The starting design was an 83-residue helical minibinder set against thymidylate synthase from Mycoplasma mobile.

Starting design: NTRDDLAELLLELADFMTDEELEEAMRRLQQMDDDDALDIIYDELMRAMSEMSGSSRFFDPSSDEGAAAFARQLIQLLQINYQ

Target: MEQYLSLLKEILEKGQKKEDRTNTGTISYFGTQRRYDLSKGFPLVTTKKVHLKSIIFELLWFIKGDTNIKYLVDNGVNIWNEWPYETFKKSKDFNGESLADFVLKIKSDTLFAKKYGELGPVYGKQWRNFNGTDQLFDAIETIKKNPDSRRIIVSAWAANEISKMALPPCHAFFQFYVNNNKLSLQLYQRSGDTFLGVPFNIASYSILLAMVAQITNYEVGEFIHTIGDTHIYLNHLEQVEEQLSRKPLKLPKLVLNKKIKNIDDFKYEDIEIIDYESHPAIKAKVAV

A model of the two together, with the target as the first chain:
């Protein structure tokens, strides 16, 4: 993944120090773009080891139009639990439960999960029901019926509903493009933690591109990743320099179950990364 | 190694958890034999931190509230994910 390493270098060379809300500070470069040609392999970083289970379940969760953490915790994805737990702690039903107790209740009690597992109208809600519009379905139908359209867009940025979301979307909208029998996807992401977050964002939207290409009978083209505030936290500089010292390895392959012809029918077992070889994981320091 | 890194992190966050939580988390950490499971826990923790830093409510490295939230994330990952 030379493109990812070149992004890290660009931020270090052209970026400027910017204080963030955490006082940790960042090197930030505003407005970056990278292109990942999926015909050359799956764009997963090989200069550190990363695991994709959580982002695959997250992607399926977005596609389902789901906004409740129950699906995630039932499948071992625990990234999103703090937000509904904060709401639960403020409720009349809170009786001193730990976060772990809360998660176990979400898993075991369907009525509790319906009441307290909600994140509000985040990503999946907007993808599948933006004020009555199924944007993902409409995009897929347009790819099939009018592939030359310049309007094949899915937006998660519902400006009037931002205050109802657990957090505003970072990956705000994406656009599909068809040319020369290839389907491409451009994502606009307003903010990117380049070291910790961006590798997972690249992988997630590249899987989405491949899924849509399969169900519309196109070859995969490029994932284009456009980021606004592209930054590296100052306490990650040693880890970034370590990753930059490593030579990229051969890219892995994404294998989808070819029988799936409807975006709603993909399951975790239908999505496989094979031949993934990487350098060892690089652990970030925690600034507490 | 990832086990040592997570143990150091538990100790850094000790003021934001009960003694019972710390002891149980350390016990569970020492019982894990799967290096991939440890790496997955670490990746999920770092992704959770990255998402919390995008929200002003939960992540301020100088605040007790942010540190407590991060400690809760680590404890739940150790209690839930490796079974």

Structures and outcomes alike were computed, not measured, with each mutation's effect inferred from the modelled interface.

Binder helix 3 formed the centre of the interface, lying along target H51, I79, W83, L196 and F200. Helix 4 covered target N78, E82 and the patch around A100, while the loop between these helices reached target R21 and T22. Helix 1 touched the target's C-terminal tail at K283 and V286.

## Variant 1

L13→G/R47→I/Q76→N was predicted to bind worse than the start. Isoleucine kept R47's packing against target I55, I79 and F200 but lost its salt bridge to E58. The shorter N76 gave up hydrogen bonds to target N78 and N81, bonding to the A100 backbone instead. Glycine may also have loosened helix 1, and the whole binder shifted.

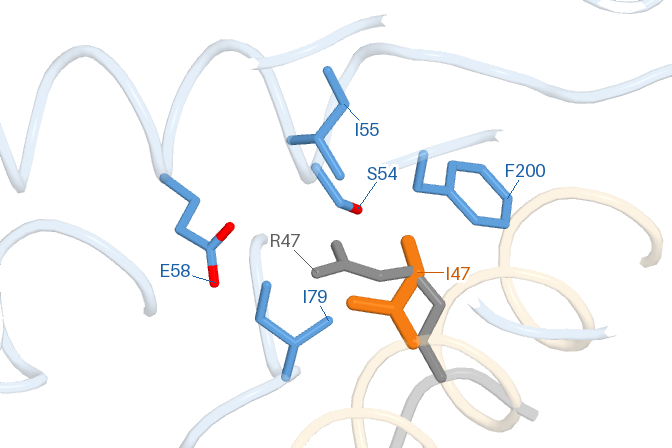
R47→I, with the old side chain gray, the new one orange, and target I55, E58, I79 and F200 blue. Dashes in these pictures mark polar contacts in a single prediction; the text follows the consensus of the predictions, so the two can differ.

## Variant 2

D43→H/S50→V was predicted to be harmless but no improvement, so it was not kept. Histidine moved a hydrogen bond from the backbone of target H51 to that of K49, and valine added packing against target L196 and G197. Packing lost elsewhere may have offset this.

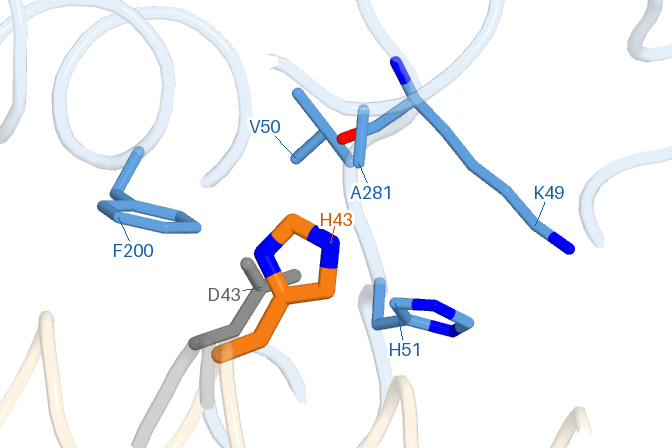
D43→H beside target K49, V50 and H51.

## Variant 3

T2→P/R47→V/R57→H was predicted to be harmful. Like isoleucine, valine at 47 kept the hydrophobic contacts but could not pair with target E58, again suggesting that the charge mattered. Proline lost threonine's contact with target K283, while position 57 had no lasting contact in either form.

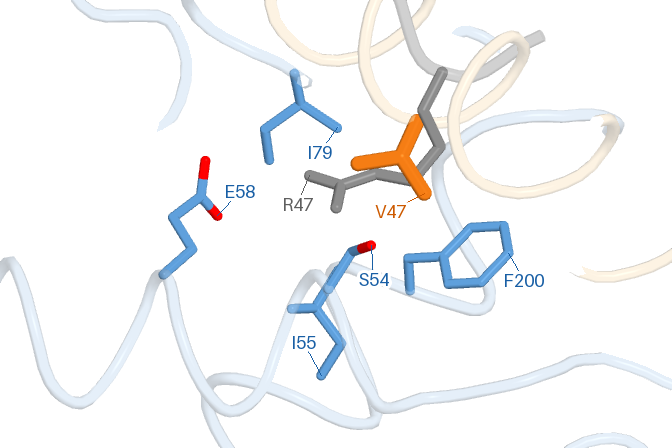
R47→V among target I55, E58, I79 and F200.

## Variant 4

With R47→F/S56→N/R72→V, predicted binding was worse. An aromatic ring at 47 also preserved packing without the bridge to target E58. Position 56 left target R21 for W83, and V72 lost arginine's salt bridge to target E82 and its packing against Y85 and L99. Any of these could have contributed.

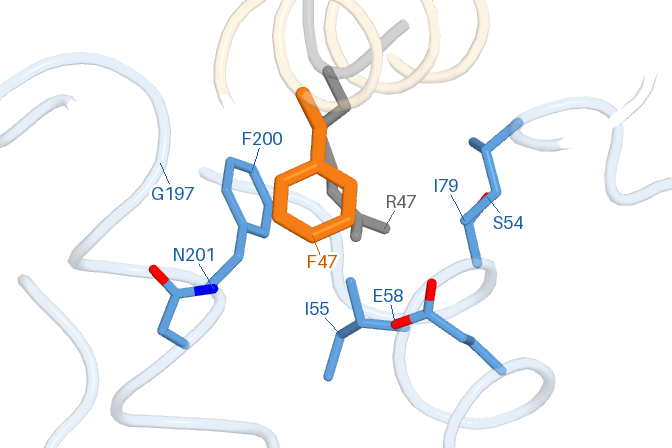
R47→F among target I55, E58, I79 and F200.

## Variant 5

S53→Q/Q79→Y was predicted to bind better and became the running best. Serine had only grazed target Y233, whereas the longer glutamine rested against both Y233 and T22. Tyrosine at 79 kept the existing contact with target A100. Glutamine's reach is a plausible explanation, but the mutations were not separated.

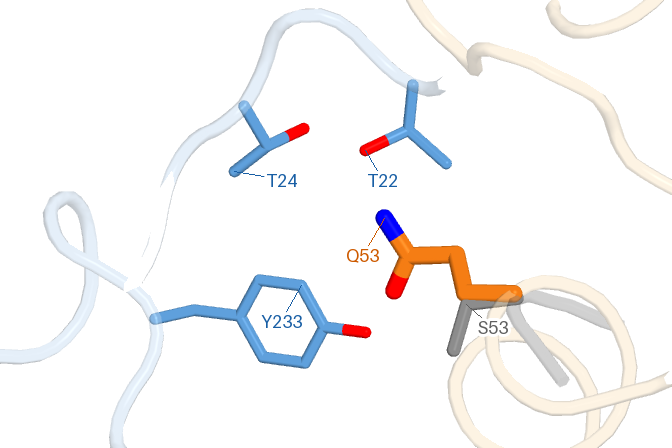
S53→Q near target T22, T24 and Y233.

## Variant 6

E51→L/S62→G left predicted binding about the same and was not kept. Leucine settled against target I79, W80, W83 and L167, a hydrophobic patch that glutamate had only skimmed, and glycine lost a faint contact with target V288. The contacts do not explain why the extra packing brought no gain.

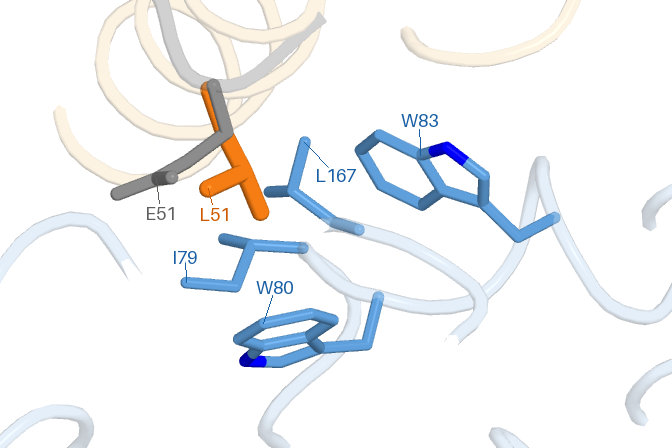
E51→L beside target I79, W80, W83 and L167.

## Variant 7

L9→Y/Y42→F/D43→Y was predicted to be helpful, and all three were carried forward. Removing the hydroxyl at 42 cost a hydrogen bond to the backbone of target A284, but Y9 now supplied one, while lying against target K283 and V286. F42 met target A281 and K283, and Y43 replaced a loosely engaged aspartate with a ring against target V50, H51 and I55. Binder E8 and E12 also gained salt bridges to target K283. The mutations may have worked together to seat helix 1 on the tail.

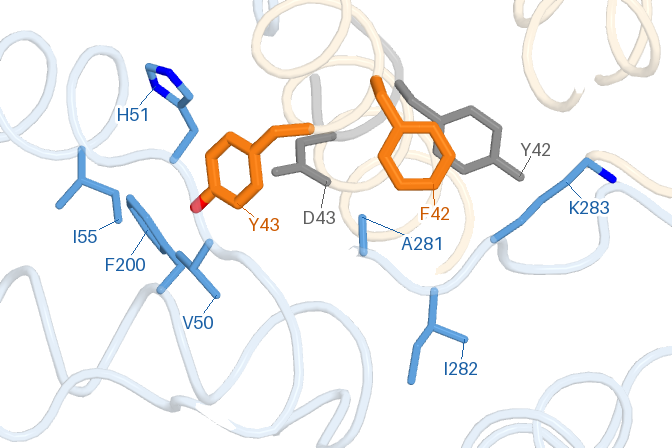
D43→Y and Y42→F with target V50, H51, I55, A281 and K283.

## Variant 8

Y9→N/E12→V/R72→M was predicted to bind far worse. The binder could not be placed reliably, so its new contacts are unknown. In the running best, Y9 and E12 had held the target's tail, and R72 had paired with target E82 and E86. Weakening both regions at once probably cost too much.

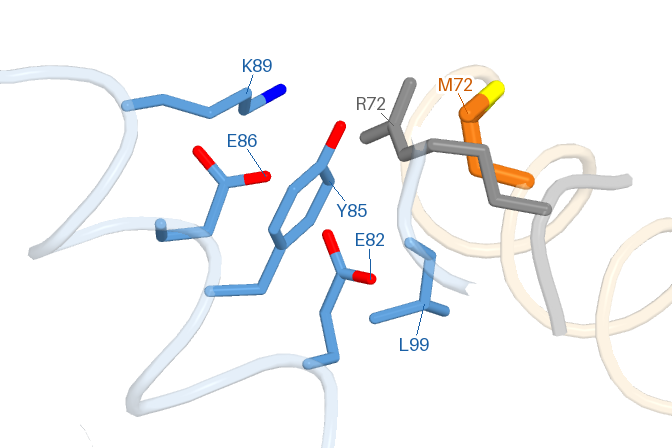
R72→M near target E82, Y85, E86 and K89.

## Variant 9

The pair E8→R/I80→W was predicted to be harmful. Reversing the charge at 8 removed its salt bridge to target K283, and binder Y9 and E12 lost hold of that lysine too. Tryptophan spread beyond target V103 onto A100 and L104, but apparently did not compensate.

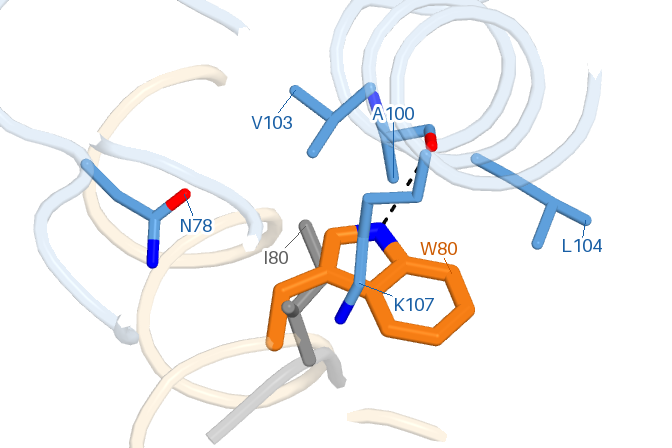
I80→W beside target A100, V103 and L104.

## Variant 10

E44→Q/S56→G was predicted to bind better, making it the running best. Glutamine traded a hydrogen bond to target S54 for one to the G76 backbone, while keeping the bond to the N78 backbone. An amide can donate to backbone carbonyls, as a carboxylate cannot, which may suit this target loop. Glycine loosened the contact with target R21, though its flexibility could also have contributed to the gain.

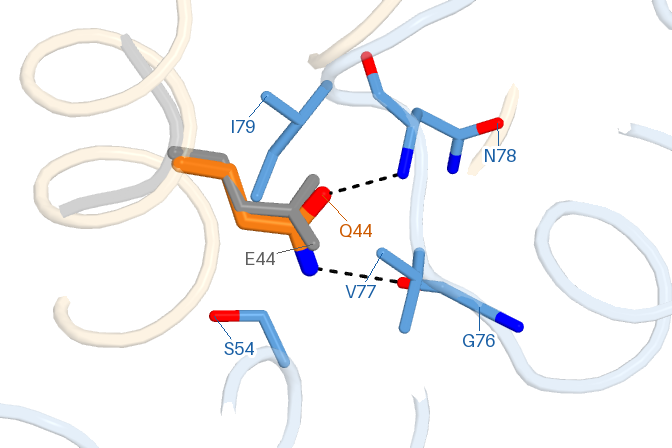
E44→Q with target S54, G76, V77, N78 and I79.

## Variant 11

Predicted binding was worse with Q76→F/Q83→N. Phenylalanine lay against target N78, L99, A100 and V103, but could not make glutamine's hydrogen bonds to N81 and the N78 backbone. Binder Q83 had hardly reached the target, so position 76 was the likelier cause.

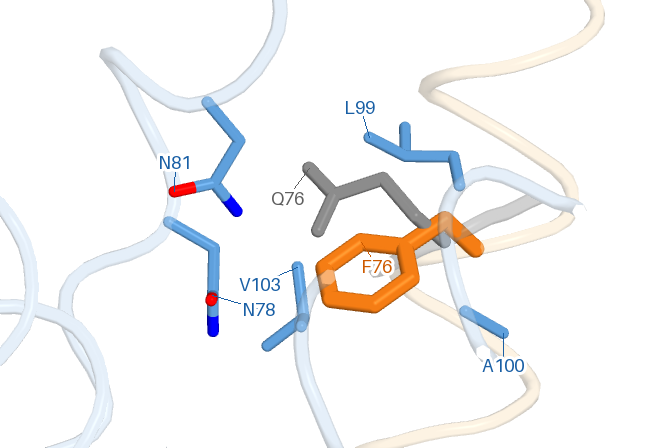
Q76→F among target N78, N81, L99, A100 and V103.

## Variant 12

S50→A/F59→L/Q76→F was predicted to be very harmful. Besides the same losses at 76, alanine removed serine's hydrogen bond to target D193, although it still touched L196. Position 59 exchanged a faint contact with target T22 for packing against E82. Losing polar anchors on both helices 3 and 4 may explain the large drop.

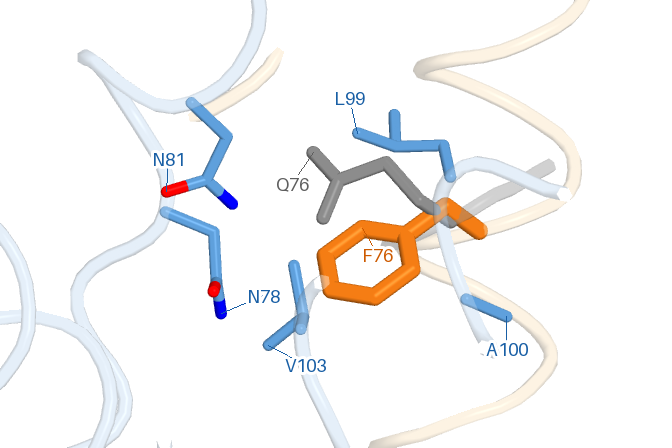
Q76→F with target N78, N81, L99 and A100.

## Variant 13

M46→E/Q76→F was predicted to bind worse. Glutamate gained a hydrogen bond to the backbone of target A284, but put a charge beside the target's hydrophobic L196, where methionine had lain. F76 again lacked glutamine's hydrogen bonds, so the effect of E46 alone remained unclear.

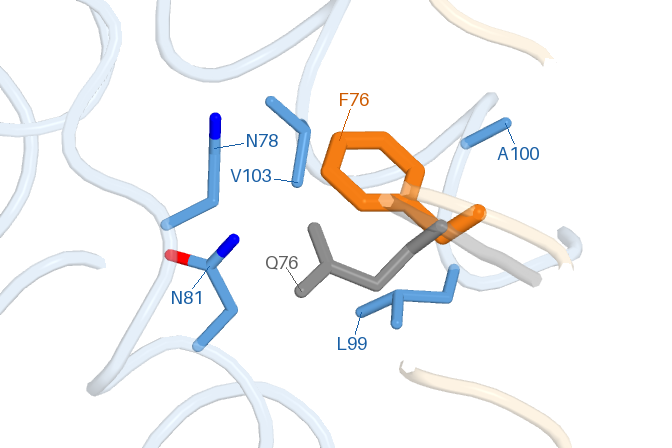
Q76→F beside target N78, N81 and V103.

## Variant 14

D5→R/Y9→L/Y79→A was predicted to be harmful. Leucine kept only target V286 of tyrosine's partners, and arginine brought positive charge to the face of helix 1 that had held target K283. The salt bridges from binder E8 and E12 disappeared, and A79 scarcely reached target A100. A looser hold on the tail probably contributed.

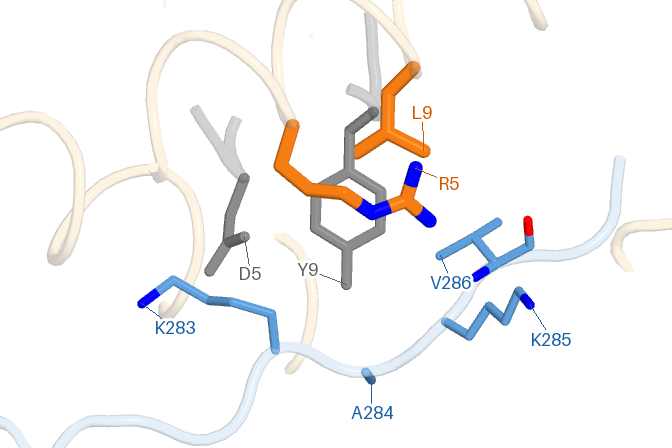
Y9→L and D5→R along target K283, A284, K285 and V286.

## Variant 15

For R47→Y/E51→Y/R57→V, the prediction was worse binding. Both tyrosines packed broadly and hydrogen-bonded to target E58, with Y51 also bonding to target H171, while V57 only brushed target R21. However, R47's salt bridge was gone, as was the bond from binder S50 to target D193. Neutral hydrogen bonds seemed a poor substitute for a charged partner.

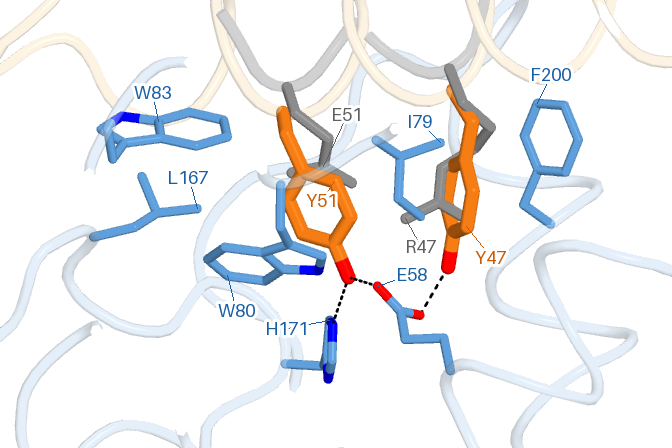
R47→Y and E51→Y with target E58, W80, W83, H171 and F200.

## Variant 16

E51→L/Q76→F was predicted to bind worse. Leucine added target I79 to the contacts with W80 and W83, while phenylalanine again exchanged hydrogen bonds for packing. Since E51→L had been tolerated in variant 6, albeit in a different background, suspicion fell mainly on F76.

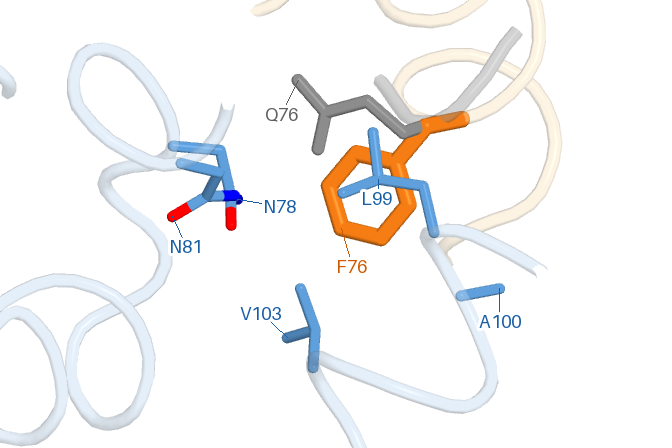
Q76→F near target N78, N81, L99 and V103.

## Variant 17

E12→L/Q53→E/Q73→E was predicted to bind far worse. Leucine lost the salt bridge to target K283, and E73 turned a hydrogen bond with target E82 into a meeting of like charges. E53 still lay against target Y233 but lost its backbone hydrogen bond, and brought an acid near target D193. Poorly matched charges were the likely common thread.

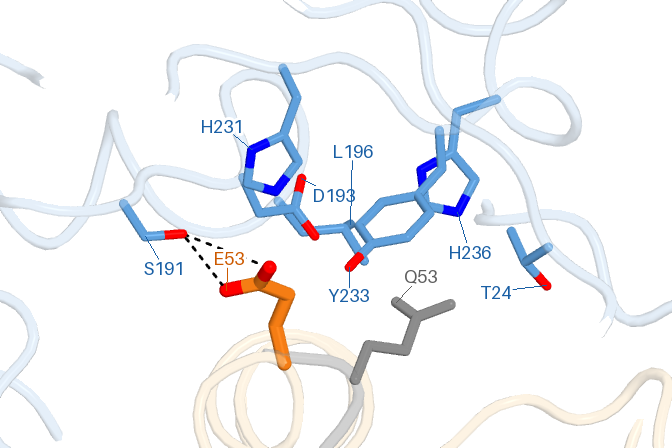
Q53→E with target T24, D193, Y233 and H236.

## What the target wants

The overall best was variant 10, predicted to bind far better than the start, with a confidently modelled interface. It carried L9→Y/Y42→F/D43→Y/E44→Q/S53→Q/S56→G/Q79→Y.

Final design: NTRDDLAEYLLELADFMTDEELEEAMRRLQQMDDDDALDIIFYQLMRAMSEMQGSGRFFDPSSDEGAAAFARQLIQLLYINYQ

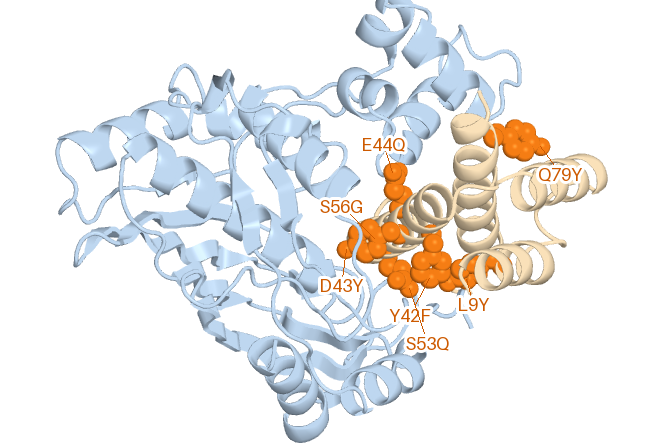
The final complex, with the target pale blue, the binder pale orange and side chains that differ from the start as orange spheres.

Because mutations always came in groups, preferences at single positions are inferences. On binder helix 3, the predictions favored aromatic rings at 42 and 43, against the target's tail and H51, and neutral amides at 44 and 53, against the target's G76–I79 loop and Y233. They favored arginine at 47 for target E58 and a small hydroxyl at 50 for target D193, though valine there was tolerated alongside H43. Binder methionines 46 and 49 covered target L196.

On the flanks, the predictions favored tyrosine at 9 and acids at 8 and 12 around target K283, arginine at 72 and a neutral amide at 73 facing target E82, and glutamine at 76 for target N78 and N81.

They disfavored positive charge near target K283, added acids near target E82 or D193, and above all the exchange of a well-placed salt bridge or hydrogen bond for packing alone at binder positions 47 and 76.